# Changes to a minibinder against D-alanyl-D-alanine carboxypeptidase

The target was D-alanyl-D-alanine carboxypeptidase from Lentilactobacillus.

Target sequence, possibly a single domain: MINKLMKVLLMSGLTLSIGLITQSPAVHATKGYQPIKSKSYATILPTYHTRVGNPKAAIWNNNLTQKRFSLSDYPGTNWYVFKSYKMTNGKKTGIFYRIKNPENTVSGLVWRGYLKQVKHLSIKQQTLNALPGTIYSPHLQQVTDKLKNHPDSQQEYLQKALGDQYKKFQGITIPGFLASDKRLQGQLKSGKLSFNAYLHAVIPKALLTDLNGNNYQVTDLKGWKVSISISGKTSKNYGWGFVYFLEP

Starting binder sequence: KLKEVAVKKLGLSEKEADELVKKVEKIVDEETALPILVHISMFYPPEQRKKALKKFIKFVEKEK

All structures and binding outcomes described here were predicted by computation, and none came from an assay.

## The end of the binder's third helix

As a result of glutamate in place of the binder's Phe43, predicted affinity fell sharply. The phenylalanine had rested against the target's Phe169, Gln170, Gly171, Thr209, Asp210, Leu211 and Tyr244. The mutant could not be placed reliably, but a negative charge probably suited neither the nonpolar surfaces there nor Asp210. The starting design remained the running best.

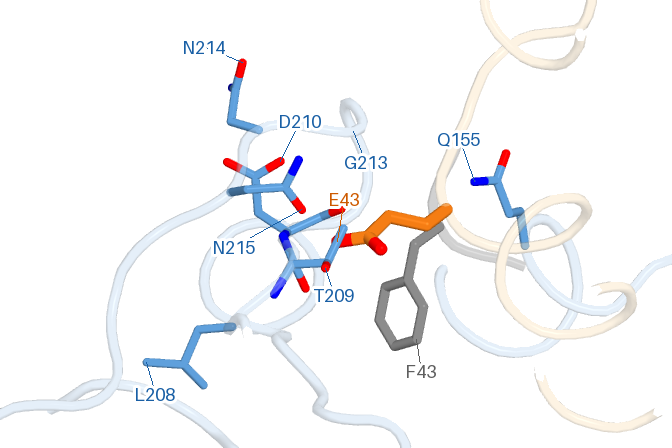
Glutamate (orange) in place of Phe43 (gray), laid onto the earlier pose, with target residues including Thr209, Asp210 and Gly213 in blue. Each close-up shows one of several predicted models, with close polar atoms joined by dashes; a bond that most other predictions lack is treated as absent in the text.

With alanine in place of Pro35 and tyrosine in place of Phe43, predicted binding went down steeply. Pro35, earlier in the same helix, had touched the target's Trp240. No dependable pose emerged. Tyrosine's added hydroxyl may have been hard to accommodate, but the two changes could not be judged separately.

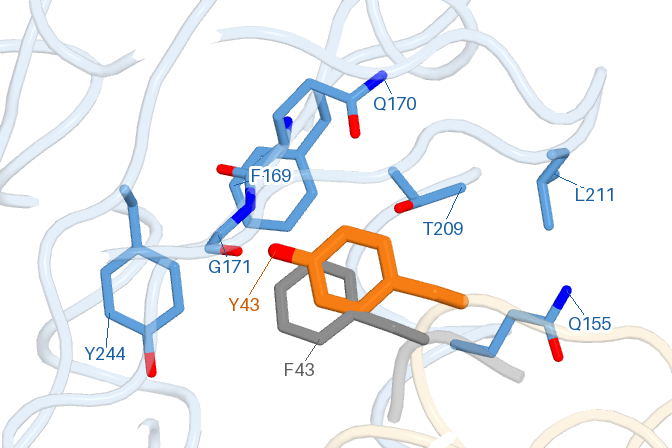
Tyrosine in place of Phe43, near the target's Phe169, Leu211 and Tyr244.

It seemed that isoleucine in place of Phe43, together with phenylalanine in place of Pro45, left predicted affinity lower. Pro45, in the loop after the helix, had lain against the target's Asn212. The new contacts were uncertain, though a short, branched isoleucine might have covered less surface than the ring at position 43.

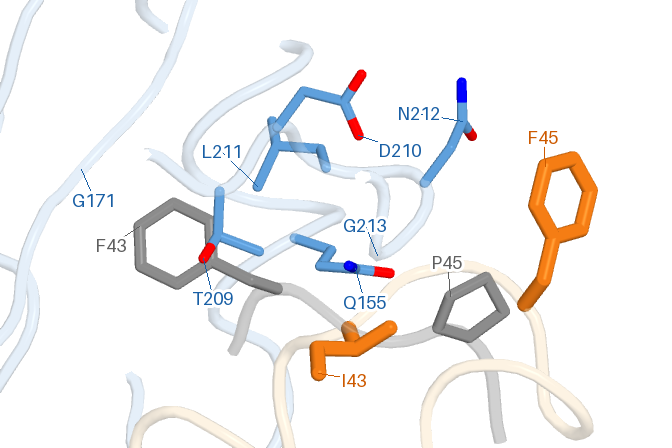
Isoleucine in place of Phe43 and phenylalanine in place of Pro45, laid onto the earlier pose near the target's Leu211 and Asn212.

The mutant with tyrosine in place of Thr32 and leucine in place of Phe43 was classified, by prediction, as affinity-reducing. Thr32, early in the third helix, had contacted the target's Trp240. Without a trustworthy pose, extra bulk at position 32 and the missing ring at position 43 both remained plausible causes.

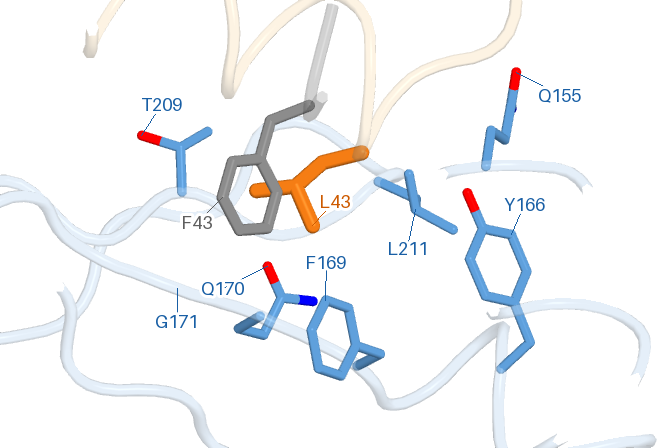
Leucine in place of Phe43, near the target's Tyr166, Phe169 and Leu211.

## The fourth helix and the loop before it

The variant with glutamate in place of Lys62 was predicted to enhance affinity, and it became the running best. Neither side chain at this fourth-helix position held a steady contact with the target. Elsewhere, the binder's Phe59 and Glu63 engaged the target's Arg183, the latter through a salt bridge. The binder's Ile36 also reached the target's Phe242, while its His39 lost a hydrogen bond to the target's Thr173. Reversing the charge may have helped the helix settle beside the positive arginine.

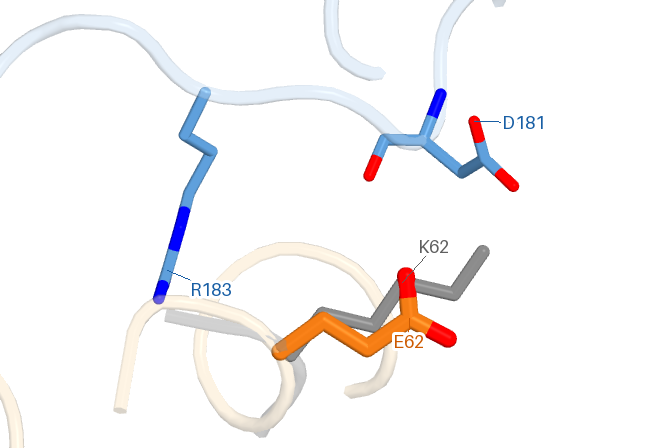
Glutamate in place of Lys62, with the old binder laid onto the new pose near the target's Asp181 and Arg183.

When isoleucine was introduced in place of Tyr44, the prediction was much looser binding. This loop tyrosine had touched the target's Leu178, Thr209 and Gly213 and formed a hydrogen bond with its Asn215. The mutant's placement was unresolved, but isoleucine has neither the reach nor the hydroxyl of tyrosine, which could explain the loss.

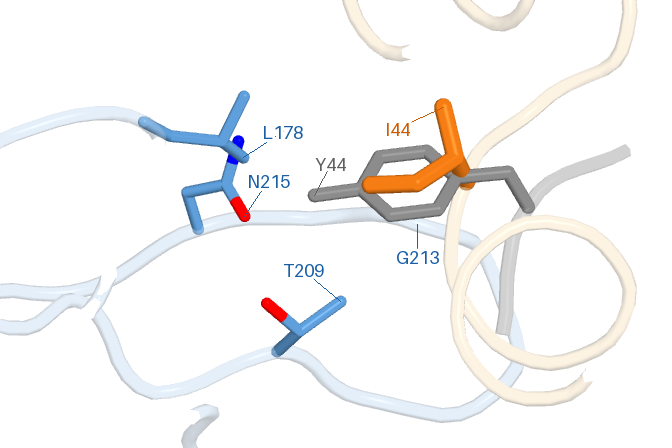
Isoleucine in place of Tyr44, near the target's Leu178, Thr209, Gly213 and Asn215.

## Along the third helix and the loop leading into it

As a result of glutamine in place of Glu31 and aspartate in place of His39, computed affinity decreased greatly. In the running best, Glu31 had formed a salt bridge with the target's Lys236, and His39 had leaned on the target's Thr173 and Phe242. No reliable complex was obtained. Removing the charge pair or trading a ring for a short acid could each have contributed.

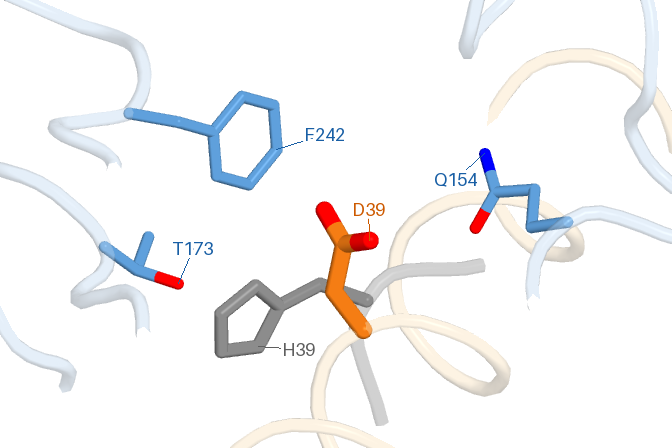
Aspartate in place of His39, near the target's Gln154, Thr173 and Phe242.

With tyrosine in place of Ile36, modelled binding went down. Isoleucine had fitted among the target's Phe177, Trp240 and Phe242, whereas tyrosine kept only Phe177. The binder's Phe59 and Glu63 also lost their contacts with the target's Arg183. The larger side chain may have fitted this aromatic cluster poorly and disturbed the neighbouring helix.

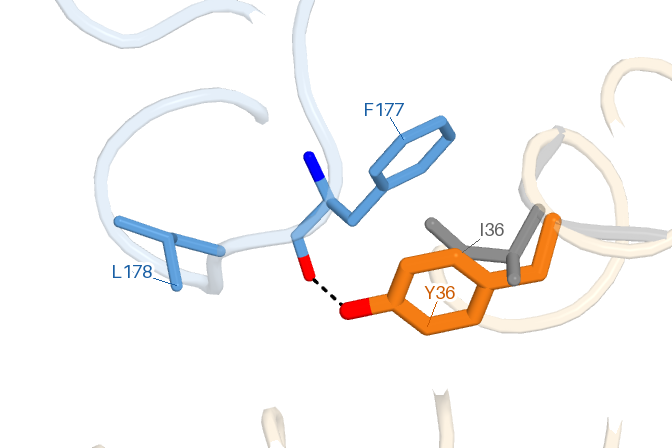
Tyrosine in place of Ile36, with the old binder laid onto the new pose near the target's Phe177 and Leu178.

It appeared that isoleucine in place of Thr32 and glutamine in place of Pro35 left predicted affinity higher, and both joined Glu62 in the running best. Ile32 retained contact with the target's Trp240 and lay against its Asn237, to which threonine had hydrogen-bonded. Gln35 kept proline's contact with the target's Phe242 and added hydrogen bonds to the target's Tyr244 and Lys148 backbone.

Elsewhere, the binder's Val5 met the target's Pro151, and the backbones of its Lys26 and Ile27 bonded to the target's Lys236 and Asn237, although its His39, Phe43 and Tyr44 gave up some contact. Glutamine's amide plausibly supplied bonds that proline could not, but the gain belonged to the pair of changes.

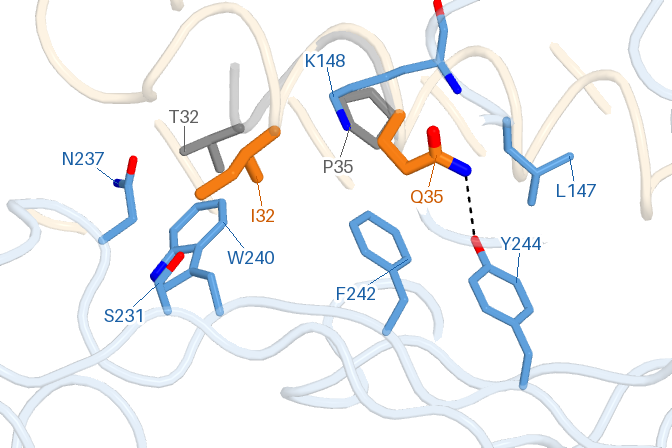
Isoleucine in place of Thr32 and glutamine in place of Pro35, with the old binder laid onto the new pose near the target's Lys148, Trp240 and Tyr244.

The mutant carrying serine in place of Val28 and phenylalanine in place of Asp29 was classed as strongly affinity-reducing in the predictions. In this loop, Val28 had rested on the target's Trp240, while Asp29 had made a hydrogen bond to the target's Ser235, a salt bridge to its Lys236 and a backbone bond to its Asn237. Ser28 only grazed the target, and Phe29 took over the Trp240 contact. That exchange apparently failed to make up for the lost polar network.

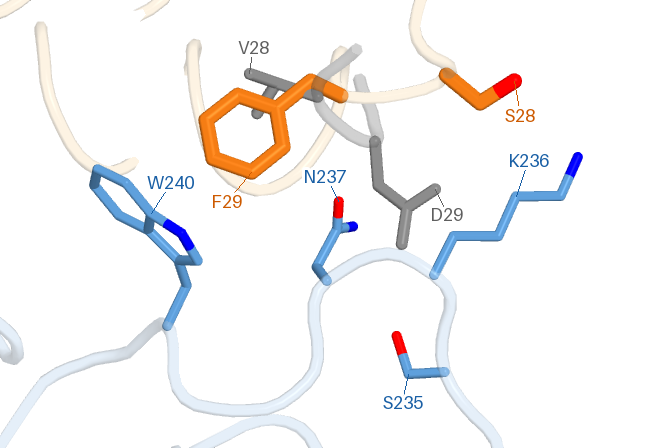
Serine in place of Val28 and phenylalanine in place of Asp29, near the target's Ser235, Lys236, Asn237 and Trp240.

The variant with phenylalanine in place of Met42 was predicted to lower affinity markedly. Methionine, late in the third helix, had touched the target's Leu147, Gln154, Leu158, Phe169 and Leu211. The ring lost Leu147 and added the target's Gln155 and Tyr166, while the binder's Val5 left the target's Pro151. Rigid bulk may have shifted the binder, so broader local contact did not mean a better fit.

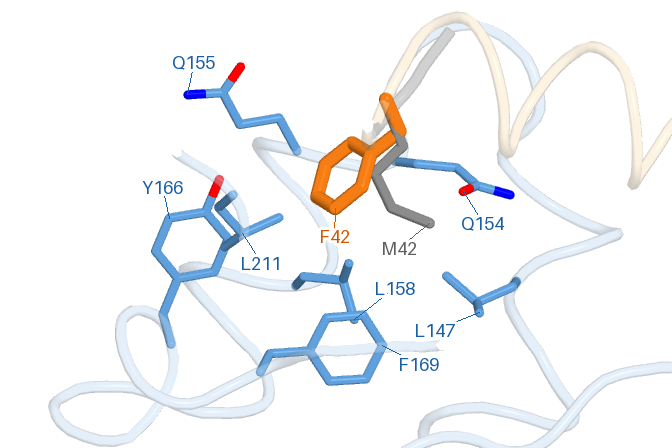
Phenylalanine in place of Met42, near the target's Gln154, Leu158, Tyr166 and Phe169.

Introducing tyrosine in place of Val28 and tryptophan in place of Gln35 gave far looser predicted binding. Tyr28 still touched the target's Trp240. Trp35 lay against the target's Lys148 and Phe242 but lacked glutamine's hydrogen bonds, and the binder also lost hydrogen bonds to the target's Ser235, Lys236 and Asn237. The larger rings probably cost polar contacts, though neither change was tested alone.

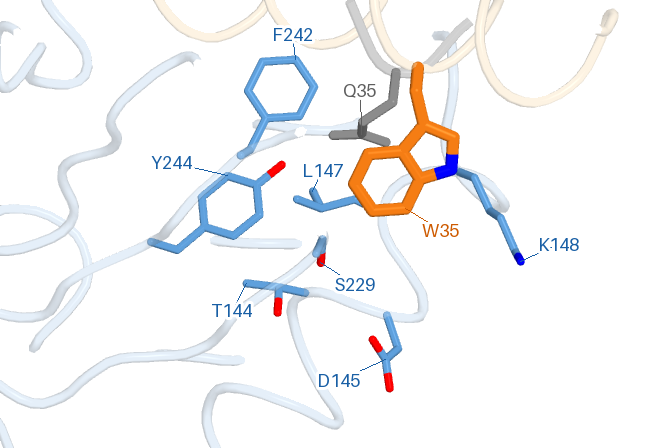
Tryptophan in place of Gln35, near the target's Lys148, Phe242 and Tyr244.

As a result of glutamine in place of Glu31 alone, predicted affinity decreased. Both side chains touched the target's Lys148, but the binder's Gln35 lost its bond to that residue's backbone, and the binder's Lys26 lost its backbone bond to the target's Lys236. A negative charge near these target lysines may have helped position the helix.

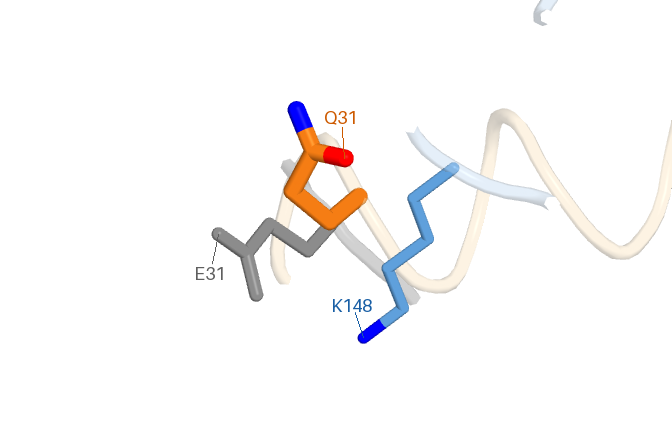
Glutamine in place of Glu31, beside the target's Lys148.

## Where the third helix turns toward the fourth

With valine in place of Ile40 and arginine in place of Ala52, computed binding dropped a long way. Ile40 had pressed against the target's Leu178, whereas the shorter valine made no lasting contact. On the fourth helix, Ala52 had only brushed Leu178, and arginine scarcely reached the target's Asn215. Lost nonpolar contact or a poorly accommodated arginine could have been responsible.

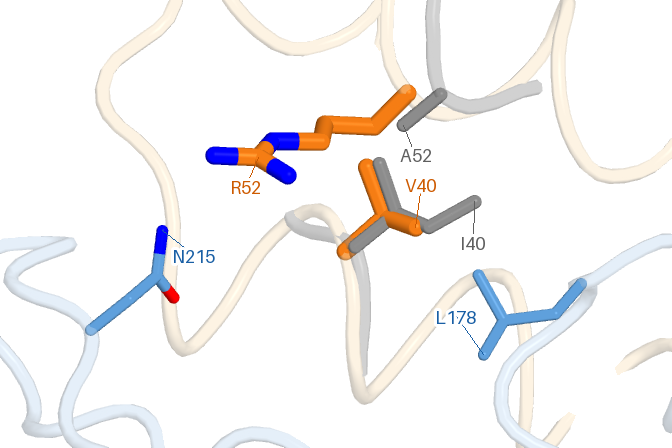
Valine in place of Ile40 and arginine in place of Ala52, near the target's Leu178 and Asn215.

It seemed that leucine in place of Phe43, this time on its own, left predicted affinity far lower. Leucine kept the target's Phe169 and Gly171 but no longer reached its Gln170, Thr209, Asp210, Leu211 or Tyr244. This suggested that being hydrophobic was not enough, and that the site favoured the breadth of a flat phenyl ring.

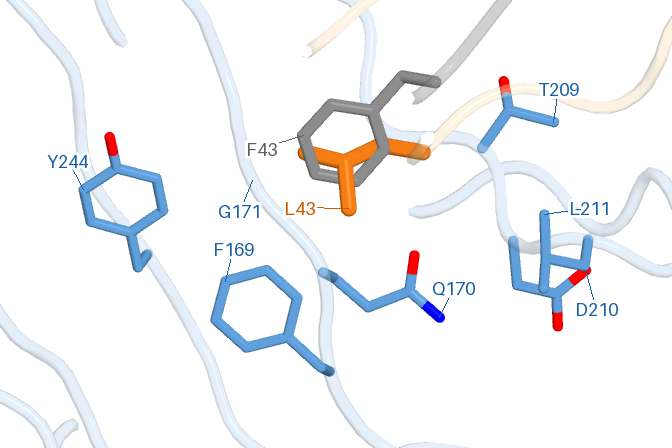
Leucine in place of Phe43, near the target's Phe169, Gly171, Leu211 and Tyr244.

The mutant combining leucine in place of Phe43 with leucine in place of Val60 was predicted to be strongly affinity-reducing. Val60, on the fourth helix, had made only glancing contact with the target's Trp240, and the mutant had no well-defined pose. Since Leu43 alone had already caused a large predicted loss, all that could be said of Leu60 was that it offered no rescue.

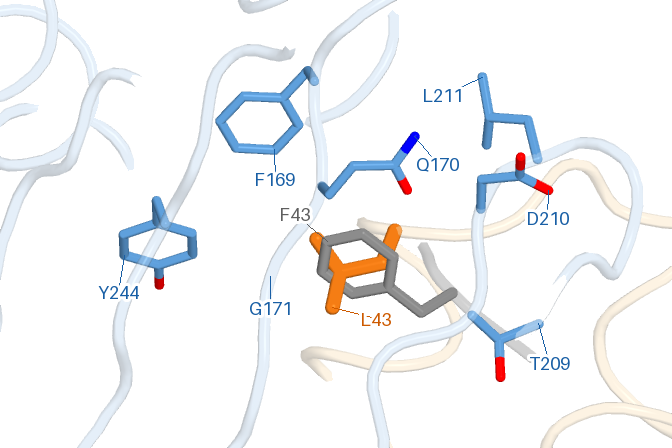
Leucine in place of Phe43, with the target's Phe169, Thr209, Asp210 and Tyr244.

When glutamine in place of Glu31 was introduced along with leucine in place of Met42, the prediction was tighter binding, and this mutant became the running best. Gln31 only skimmed the target's Lys148, and the binder's Gln35 again lost its bond to that backbone. Leu42 kept the target's Gln154 and Leu158, added its Gln155, and left its Leu147, Phe169 and Leu211.

Because Gln31 alone had been unfavourable in the same design, the comparison pointed to Leu42 as the helpful change, at least alongside Gln31. A compact, helix-friendly side chain may have fitted better, but the contacts did not explain the gain.

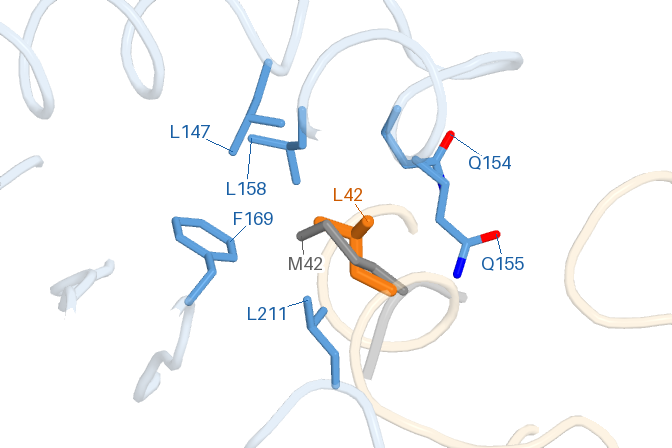
Leucine in place of Met42, near the target's Gln154, Gln155 and Leu158.

## The interface as a whole

The best design overall carried Gln31, Ile32, Gln35, Leu42 and Glu62. It was predicted to bind far better than the starting design, with a confidently modelled interface.

Its sequence was: KLKEVAVKKLGLSEKEADELVKKVEKIVDEQIALQILVHISLFYPPEQRKKALKKFIKFVEEEK

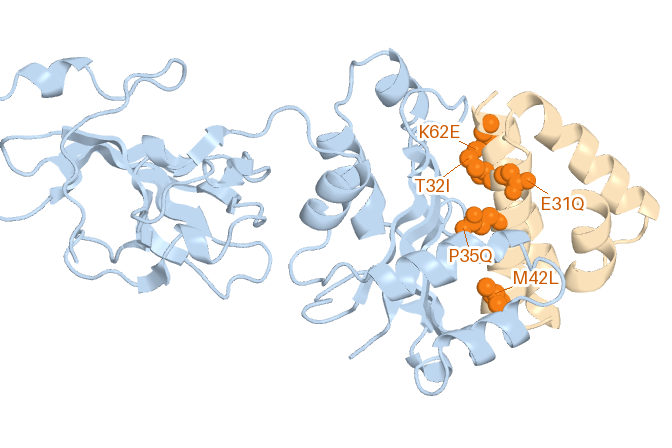
The final complex, with the target pale blue, the binder pale orange and the side chains that differ from the start as orange spheres.

The predictions favoured a third helix anchored by phenylalanine at position 43, spanning the target's Phe169, Leu211 and Tyr244. Every mutant that replaced it fared worse. They also favoured leucine at 42, tyrosine at 44 and isoleucine at 36, the last against the target's Phe177 and Phe242. Isoleucine at 32 and glutamine at 35 helped as a pair, with the amide bonding to the target's Tyr244.

The binder's Val28, Asp29, His39 and Ile40 looked worth keeping, although each was changed only alongside another residue. On the fourth helix, Phe56 and Phe59 covered the target's Phe177, and glutamate was preferred to lysine at 62, where it ultimately formed a salt bridge with the target's Arg183. Gln31 was carried along with no evidence of a benefit of its own.

The predictions argued against a charged or smaller side chain at binder position 43, against isoleucine at 44, and against aromatic bulk at 36 or 42. Less certainly, they also disfavoured large rings in place of the hydrogen-bonding side chains at 29 and 35.